Researcher: The target is a MarR family EPS-associated transcriptional regulator from Betaproteobacteria, possibly a single domain of it. The site spans helices, loops and neighbouring strands, and the design is a 63-residue minibinder.

Target: MAYCVQSLNAGAALDSISAEETHLRVLRLIEVNPEMSQRELAEALGVSLGKTNYCLKALLDRGLIKVQNFRNSKNKAAYAYYLTPEGMRRKAGLTAGFLKRKIAEYQLLKREIELLKAEAGRMTDTET

Starting binder: PPDRLFTPQEIALYTGFLEDLLADGEISPDEFDTLLAQLNSPDVDERRRGWAFVQREARKPPQ

In silico complex, binder last:
């Protein structure tokens, strides 16, 4: 039941873009907070530590981020994640693309609701 | 699996992952040292062992 519902609609709207949405969220988070650990990123994203690592690896492989070592004030090795110029451009493109898709989805949903309202008015008289 | 040495950027990414596992208590300091040595190893079989651990952890659901 829950798996089928998720695969149909609610939790995975436009499954083909879900990875890009995750990439955008990661790029946004590290741009503002480059010193977040992978655990902190995972918590902010609502995904596992391993999933976060996999996503960061994918972004690194595409040349969208860099990893820089430094020593934090707690005397521990620390890693900061920075967007490359290509990462900045990708983030902007993803933002624009998701905005365009969300507007289109809103317009379709709005139209479908209006059609369903009209059908519901007629369906009180007949079944179909 | 990796047939080539990992780049310094990849090593930094995997090291950060292992440090978070260490801080969470999911691996011991000895396991951390072993895994890091495996990932940096010129021996393909050692590197594959370290890489396989990282891939296995990446597939675990959040708990």
């Amino acid at each position: 039941m829950a798996y089928c519902v998720q695969s149909l609609n609610a939790g995975a709207a436009l499954d083909s873009i879900s990875a890009e949405e995750t990439h955008l969220r990661v790029l946004r988070l590290i741009e503002v907070n480059p010193e977040m650990s992978q655990r902190e990123l995972a918590e902010a994203l609502g995904v596992s530590l391993g999933k976060t690592n996999y996503c960061l690896k994918a972004l690194l492989d595409r040349g969208l981020i860099k990893v820089q070592n430094f020593r934090n004030s707690k005397n521990k090795a620390a890693y900061a994640y920075y967007l490359t110029p290509e990462g900045m451009r990708r983030k902007a493109g993803l933002t624009a693309g998701f905005l365009k898709r969300k507007i289109a989805e809103y317009q379709l949903l709005k139209r479908e609701i209006e059609l369903l309202k009209a059908e519901a008015g007629r369906m009180t008289d007949t079944e179909t | 699996p990796p047939d080539r040495l990992f780049t310094p950027q990849e090593i930094a990414l995997y090291t950060g992952f292992l440090e978070d596992l260490l801080a969470d208590g999911e691996i011991s300091p000895d396991e951390f040292d072993t895994l890091l040595a495996q990932l940096n190893s010129p021996d393909v079989d050692e590197r594959r062992r370290g890489w396989a651990f990282v891939q296995r952890e990446a597939r675990k659901p959040p708990q």

Modeller: All structures and binding effects here are model predictions, with no assay behind them. Mutations are always in the binder, and each variant is compared with the reference, the best design so far.

Researcher: Take p.Ala12Val + p.Leu13Gln. In binder helix 1, Ala12 touches target Val67 and Tyr79, while Leu13 rests against target Leu56 and Lys57 and makes a backbone hydrogen bond to Gln38. What happens?

Modeller: Predicted affinity is far lower, and the model cannot place the binder reliably. Polar glutamine may suit leucine's greasy surroundings poorly, though valine could contribute.

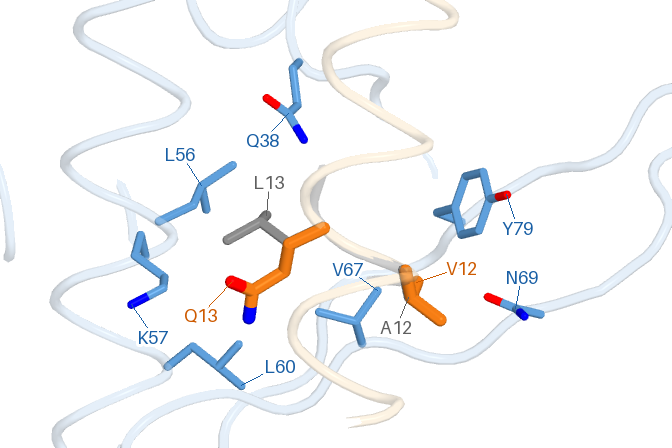
Mutations p.Ala12Val + p.Leu13Gln overlaid on the reference pose near target Leu56, Val67 and Tyr79, with old side chains gray, new ones orange and target residues blue. The close-ups each come from a single predicted structure, whose polar contacts are dashed; the description keeps to bonds found in a majority of the models.

Researcher: What about p.Leu13Asn + p.Leu21Gln? Leu21, further along helix 1, touches target Leu49.

Modeller: Predicted binding is sharply reduced, with no dependable pose. Both leucines become amides, which are probably costly to bury without hydrogen-bond partners.

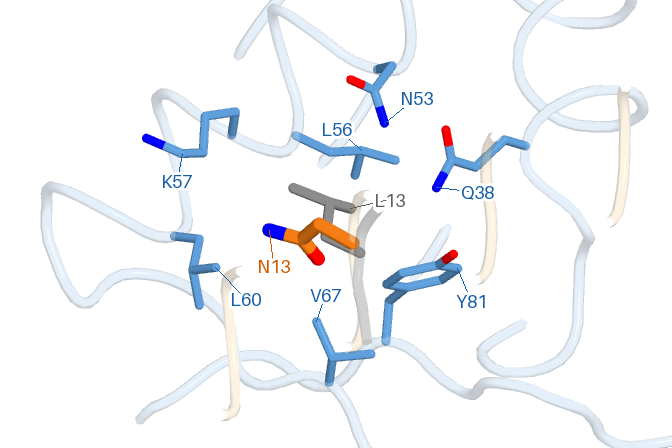
Mutation p.Leu13Asn overlaid on the reference pose near target Leu56, Lys57 and Val67.

Researcher: And p.Gln9Arg + p.Leu13Met? Gln9 lies against target Leu60 and Val67 and hydrogen-bonds to the Val67 backbone.

Modeller: This variant is much less likely to bind, by the model, and its placement is uncertain. Methionine stays hydrophobic, so leucine's shape may matter, or arginine may disrupt the backbone bond.

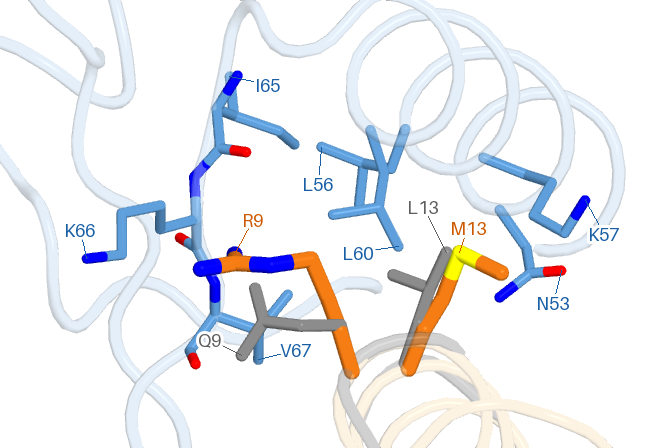
Mutations p.Gln9Arg + p.Leu13Met overlaid on the reference pose near target Leu56, Leu60 and Val67.

Researcher: Consider p.Glu10Asn + p.Glu57Leu. Binder Glu10 forms a salt bridge with target Lys57 but sits near the like-charged Asp61. Binder Glu57, in helix 3, grazes target Gly50.

Modeller: Predicted affinity falls steeply, and no trustworthy complex emerges. Neutral asparagine cannot keep the salt bridge, a plausible cost, but the second mutation clouds the cause.

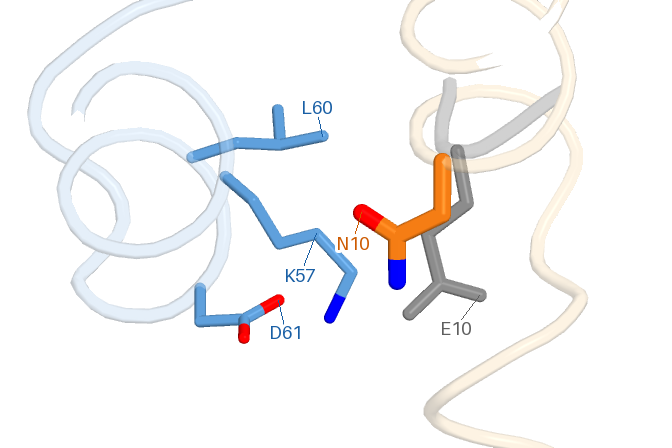
Mutation p.Glu10Asn overlaid on the reference pose near target Lys57, Leu60 and Asp61.

Researcher: How does p.Leu13Ala + p.Tyr14Leu fare? Both original residues lean on target Lys57.

Modeller: Predicted binding is greatly reduced, and the pose is unresolved. Smaller side chains probably leave target Leu56 and the hydrocarbon stem of Lys57 less well covered.

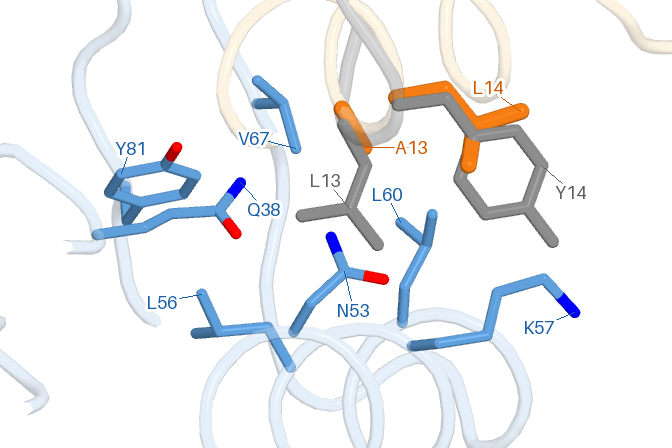
Mutations p.Leu13Ala + p.Tyr14Leu overlaid on the reference pose near target Leu56 and Lys57.

Researcher: Next is p.Glu10Tyr + p.Phe17Thr. Glu10 pairs with target Lys57, and Phe17 in helix 1 covers target Leu49, Gly50 and Asn53.

Modeller: Predicted affinity is much lower, without a credible pose. Losing either the charge pair or the broad ring could account for it.

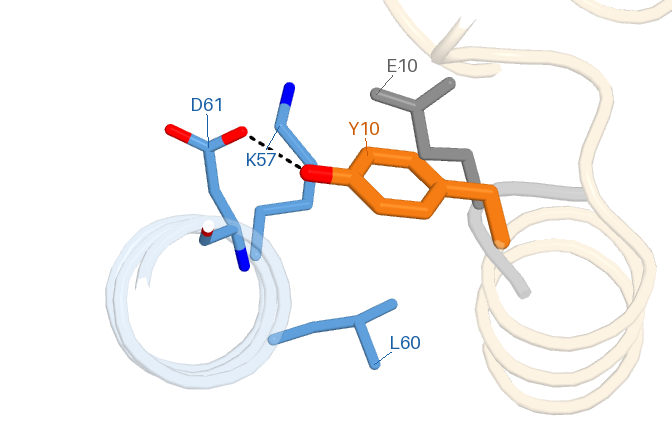
Mutation p.Glu10Tyr near target Lys57, Leu60 and Asp61.

Researcher: What does p.Phe17Ile do alone to that patch?

Modeller: Predicted binding is reduced. Isoleucine still meets target Leu49 and Asn53 but misses Gly50, while binder Leu13 gains a backbone hydrogen bond to Asn53. Glycine has no side chain, so a flat ring probably covers it better than a branched group.

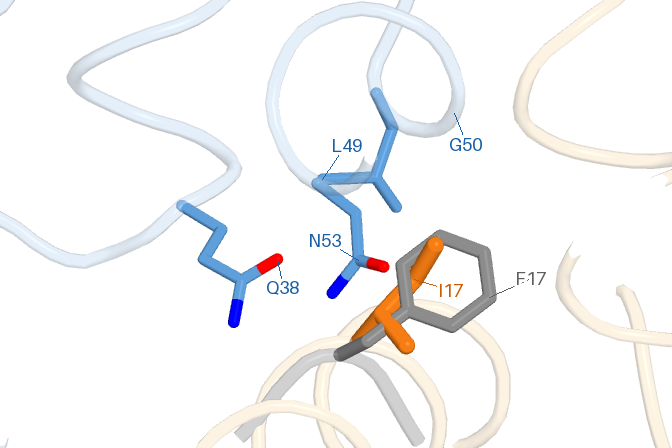
Mutation p.Phe17Ile near target Leu49, Gly50 and Asn53.

Researcher: And p.Ala58Val + p.Pro62Ala? Ala58 in helix 3 touches target Gly50, and Pro62 in the binder's tail touches target Val47 and Ser48.

Modeller: Predicted affinity is higher, and this becomes the reference. Val58 extends to target Asn53 and Tyr54 as well as Gly50, while Ala62 keeps only Ser48. Broader coverage or a freer tail may help; the pair doesn't separate them.

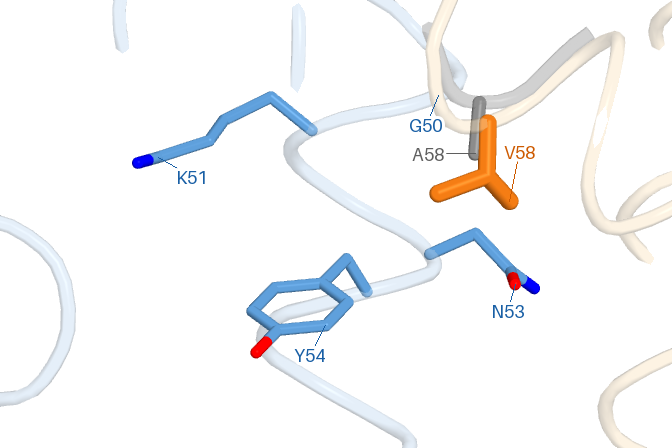
Mutation p.Ala58Val near target Gly50, Asn53 and Tyr54.

Researcher: What of p.Glu19Asp + p.Ala62Pro? Glu19 in helix 1 brushes target Tyr79, and Ala62 touches target Ser48.

Modeller: Predicted binding is essentially unchanged, so the reference stays. Asp19 hydrogen-bonds to target Tyr79, while Pro62 has no lasting contact. The effects may cancel, or both may be small.

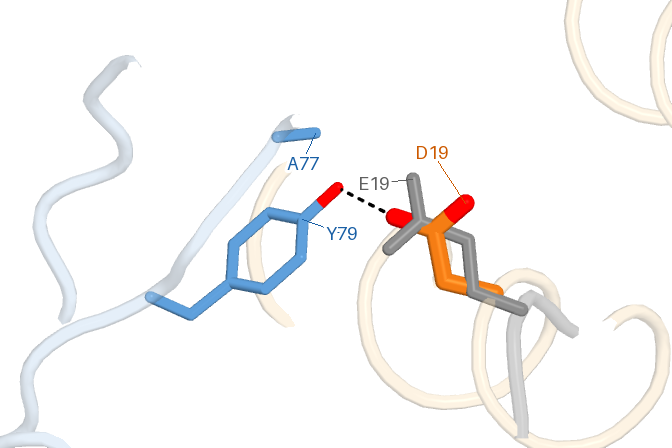
Mutation p.Glu19Asp near target Ala77 and Tyr79.

Researcher: Now p.Asp20Tyr + p.Ala62Gly. Asp20 in helix 1 hydrogen-bonds to the backbone of target Gln38 and Arg39 and touches Arg39 and Leu49. Ala62 still meets target Ser48.

Modeller: The variant is far less likely to bind, by the model, which finds no convincing placement. A compact carboxylate suits backbone NH groups, and bulky tyrosine probably cannot replace it. Glycine's share is unknown.

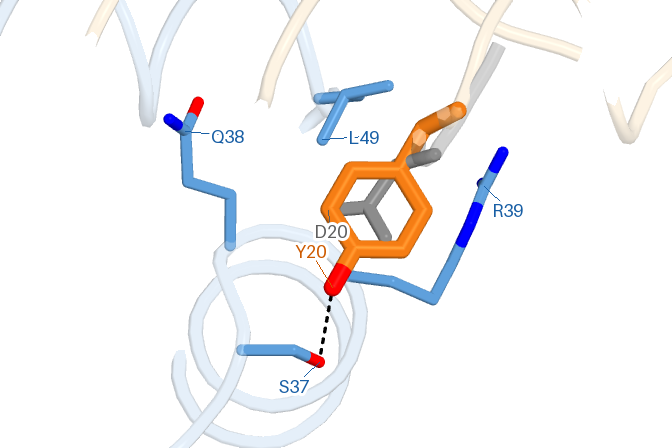
Mutation p.Asp20Tyr near target Gln38, Arg39 and Leu49.

Researcher: What about p.Ala12Leu, where alanine touches target Val67 and Tyr79?

Modeller: Predicted binding is improved, making this the reference. Leucine keeps those neighbours and reaches target Asn69, although binder Val58 loses target Asn53. The longer nonpolar side chain probably fills spare room over the strands.

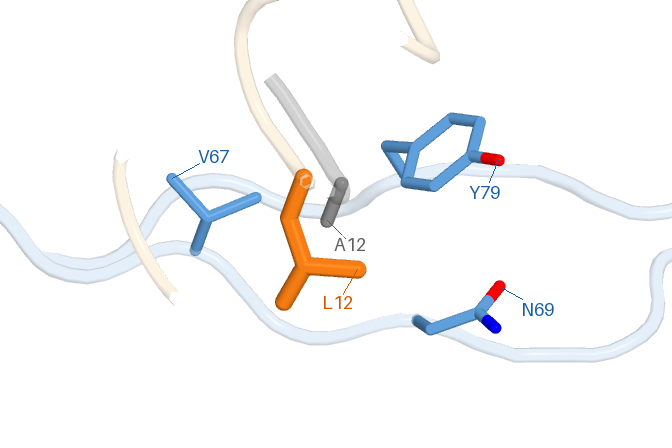
Mutation p.Ala12Leu near target Val67, Asn69 and Tyr79.

Researcher: And p.Val58Ala + p.Arg59Glu, both in helix 3? Val58 touches target Gly50 and Tyr54; Arg59 has no persistent partner.

Modeller: Predicted affinity rises, and both mutations carry forward. Ala58 keeps only Tyr54, Glu59 makes no stable contact, and binder Leu13 gains target Val67 and Tyr81. Local contacts don't explain the gain. The binder may seat differently, or extra negative charge may suit this lysine-rich site.

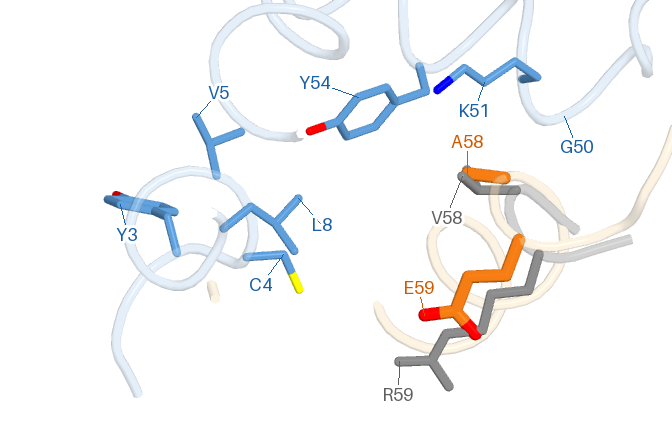
Mutations p.Val58Ala + p.Arg59Glu with target Gly50, Lys51 and Tyr54 among the residues drawn.

Researcher: Take p.Glu10Pro + p.Leu13Phe. Glu10 bridges to target Lys57. Leu13 now sits among target Leu56, Lys57, Val67 and Tyr81, with backbone hydrogen bonds to Gln38 and Asn53.

Modeller: Predicted binding is severely reduced, leaving no reliable pose. Proline removes the charge and may distort the helix, while phenylalanine may crowd the pocket.

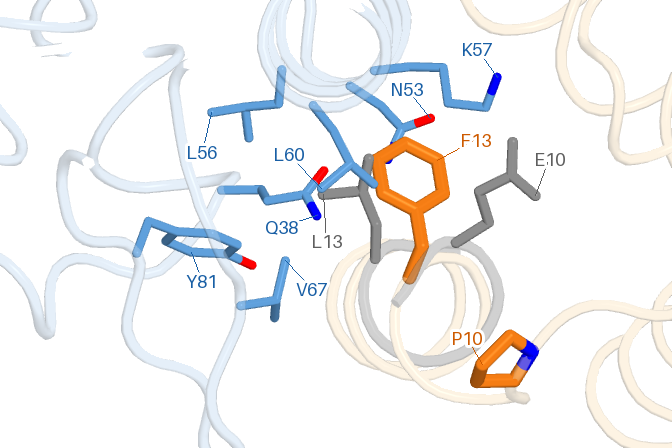
Mutations p.Glu10Pro + p.Leu13Phe overlaid on the reference pose near target Leu56, Lys57, Val67 and Tyr81.

Researcher: How about p.Glu19Arg + p.Leu21Tyr? Glu19 now rests on target Tyr79 and hydrogen-bonds to it, and Leu21 touches target Leu49.

Modeller: Predicted affinity drops a long way. Arg19 stays against Tyr79 but hydrogen-bonds to the target's Ala77 backbone instead, and Tyr21 still meets Leu49. Such similar contacts explain little, though reversed charge or added bulk may cost something.

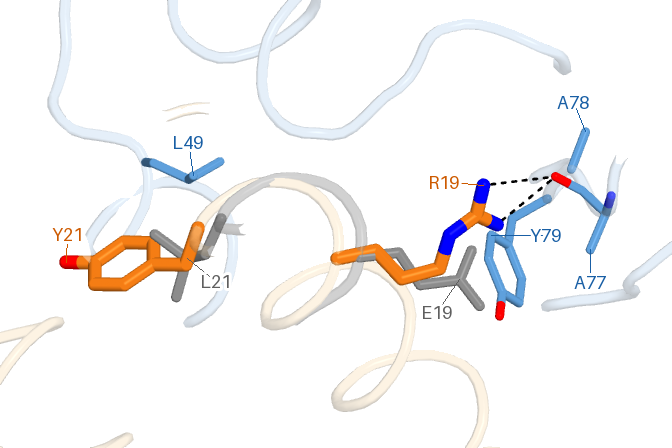
Mutations p.Glu19Arg + p.Leu21Tyr near target Leu49, Ala77 and Tyr79.

Researcher: Then p.Gln9Ile + p.Gly16Leu? Gln9 contacts target Leu60, Lys66 and Val67 and bonds to the Val67 backbone. Gly16 in helix 1 skims target Gln38 and Tyr79.

Modeller: By the model, this variant is much less likely to bind. Ile9 loses the hydrogen bond and lies against target Lys57, Leu60 and Asp61, while Leu16 meets target Val67, Tyr79 and Tyr81. Binder Leu13 loses Val67 and its Asn53 bond, and binder Glu19 loses its Tyr79 bond. The new bulk may push the helix out of position.

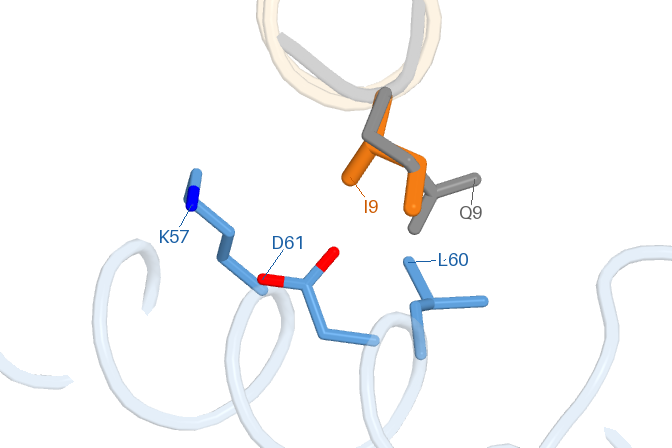
Mutation p.Gln9Ile near target Lys57, Leu60 and Asp61, with the reference binder overlaid on the new pose.

Researcher: What does p.Phe17Ser do, replacing the ring over target Leu49, Gly50 and Asn53?

Modeller: Predicted affinity is far lower. Serine only grazes target Gln38, Leu49 and Asn53. Binder Leu13 also loses target Tyr81, Ala58 loses target Tyr54, and Glu19 loses its bond to target Tyr79, suggesting that the ring steadies the wider interface.

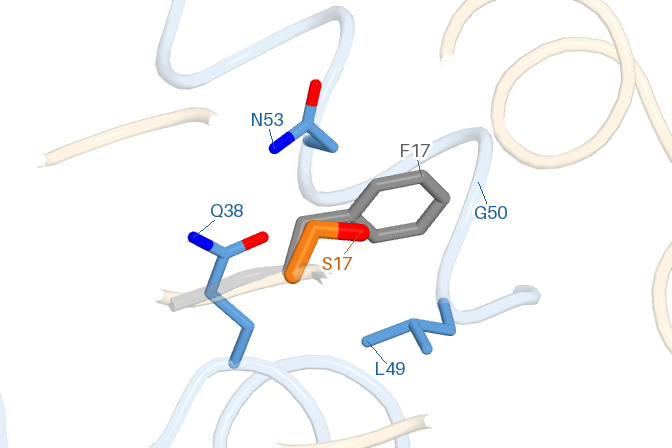
Mutation p.Phe17Ser near target Gln38, Leu49, Gly50 and Asn53.

Researcher: And p.Leu12Lys + p.Glu57Leu? Leu12 now touches target Val67 and Asn69; binder Glu57 lightly brushes target Ser48, Gly50 and Lys51.

Modeller: Predicted binding is strongly reduced. Lys12 meets target Val67 and Tyr79, and Leu57 skims Gly50. Binder Ala58 gains Gly50, but Leu13 loses Val67 and its Asn53 bond, and Glu19 its Tyr79 bond. Both mutations make the binder more positive, which may be unwelcome here, and lysine puts charge beside a nonpolar patch.

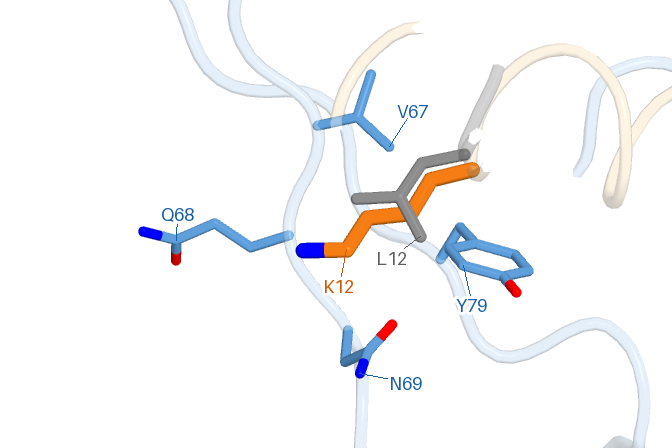
Mutation p.Leu12Lys near target Val67, Asn69 and Tyr79.

Researcher: What about p.Gln9Gly + p.Phe17Tyr? Gln9 bonds to the target's Val67 backbone, and Phe17 covers target Leu49, Gly50 and Asn53.

Modeller: Predicted affinity is much lower. Tyr17 keeps the ring's contacts, but Gly9 hardly reaches target Leu60 and Val67. Binder Leu12 gains target Gln68, while Leu13 loses Val67 and its Asn53 bond. Losing glutamine's hydrogen bond seems the likelier cause, though tyrosine's hydroxyl could contribute.

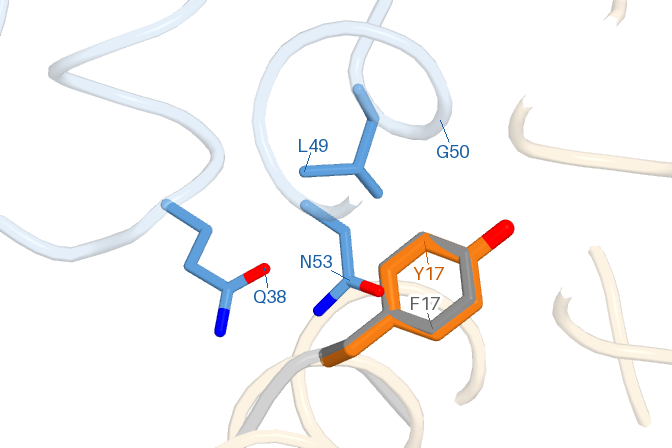
Mutation p.Phe17Tyr near target Leu49, Gly50 and Asn53.

Researcher: Which design is best overall?

Modeller: The one carrying p.Ala12Leu + p.Arg59Glu + p.Pro62Ala, with position 58 back at alanine. Its predicted affinity is far higher than the starting design's, and the model is confident in its interface.

Final binder: PPDRLFTPQEILLYTGFLEDLLADGEISPDEFDTLLAQLNSPDVDERRRGWAFVQREAEKPAQ

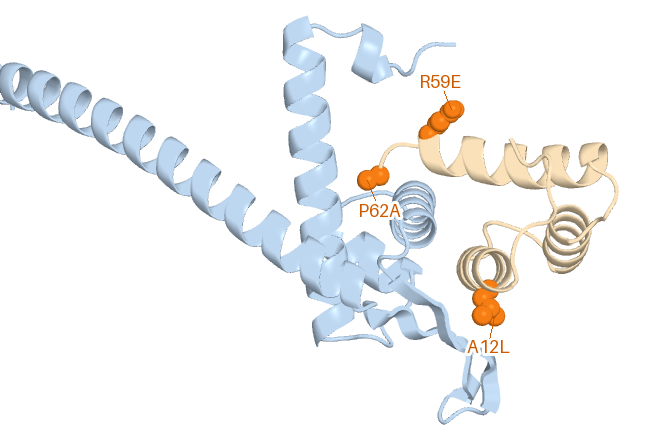
The final complex, with the target pale blue, the binder pale orange and side chains that differ from the start as orange spheres.

Researcher: So what does this target want from a binder?

Modeller: The predictions favor an interface carried by helix 1, with a hydrophobic centre. Binder Leu12 covers target Val67 and Asn69, Leu13 sits among target Leu56, Lys57, Val67 and Tyr81, Phe17 covers target Leu49 and Gly50, and Leu21 adjoins Leu49. Single mutations support leucine over alanine at 12, and phenylalanine over isoleucine or serine at 17. Every variant replacing Leu13 has far lower predicted affinity, though each includes another mutation.

Around that centre, they favor polar partners: binder Gln9 for the target's Val67 backbone, Glu10 for target Lys57, an acid at 19 for target Tyr79, Asp20 for the target's Gln38 and Arg39 backbone, and Asp24 for target Arg39. That evidence comes from paired mutations or, for Asp24, the modelled salt bridge alone. Helix 3 and the tail appear more tolerant at 58, 59 and 62.

The predictions argue against shrinking the ring at 17 and, more tentatively, against polar residues at 13 or 21, bulk at 16 or 20, proline in helix 1's binding face, and added positive charge.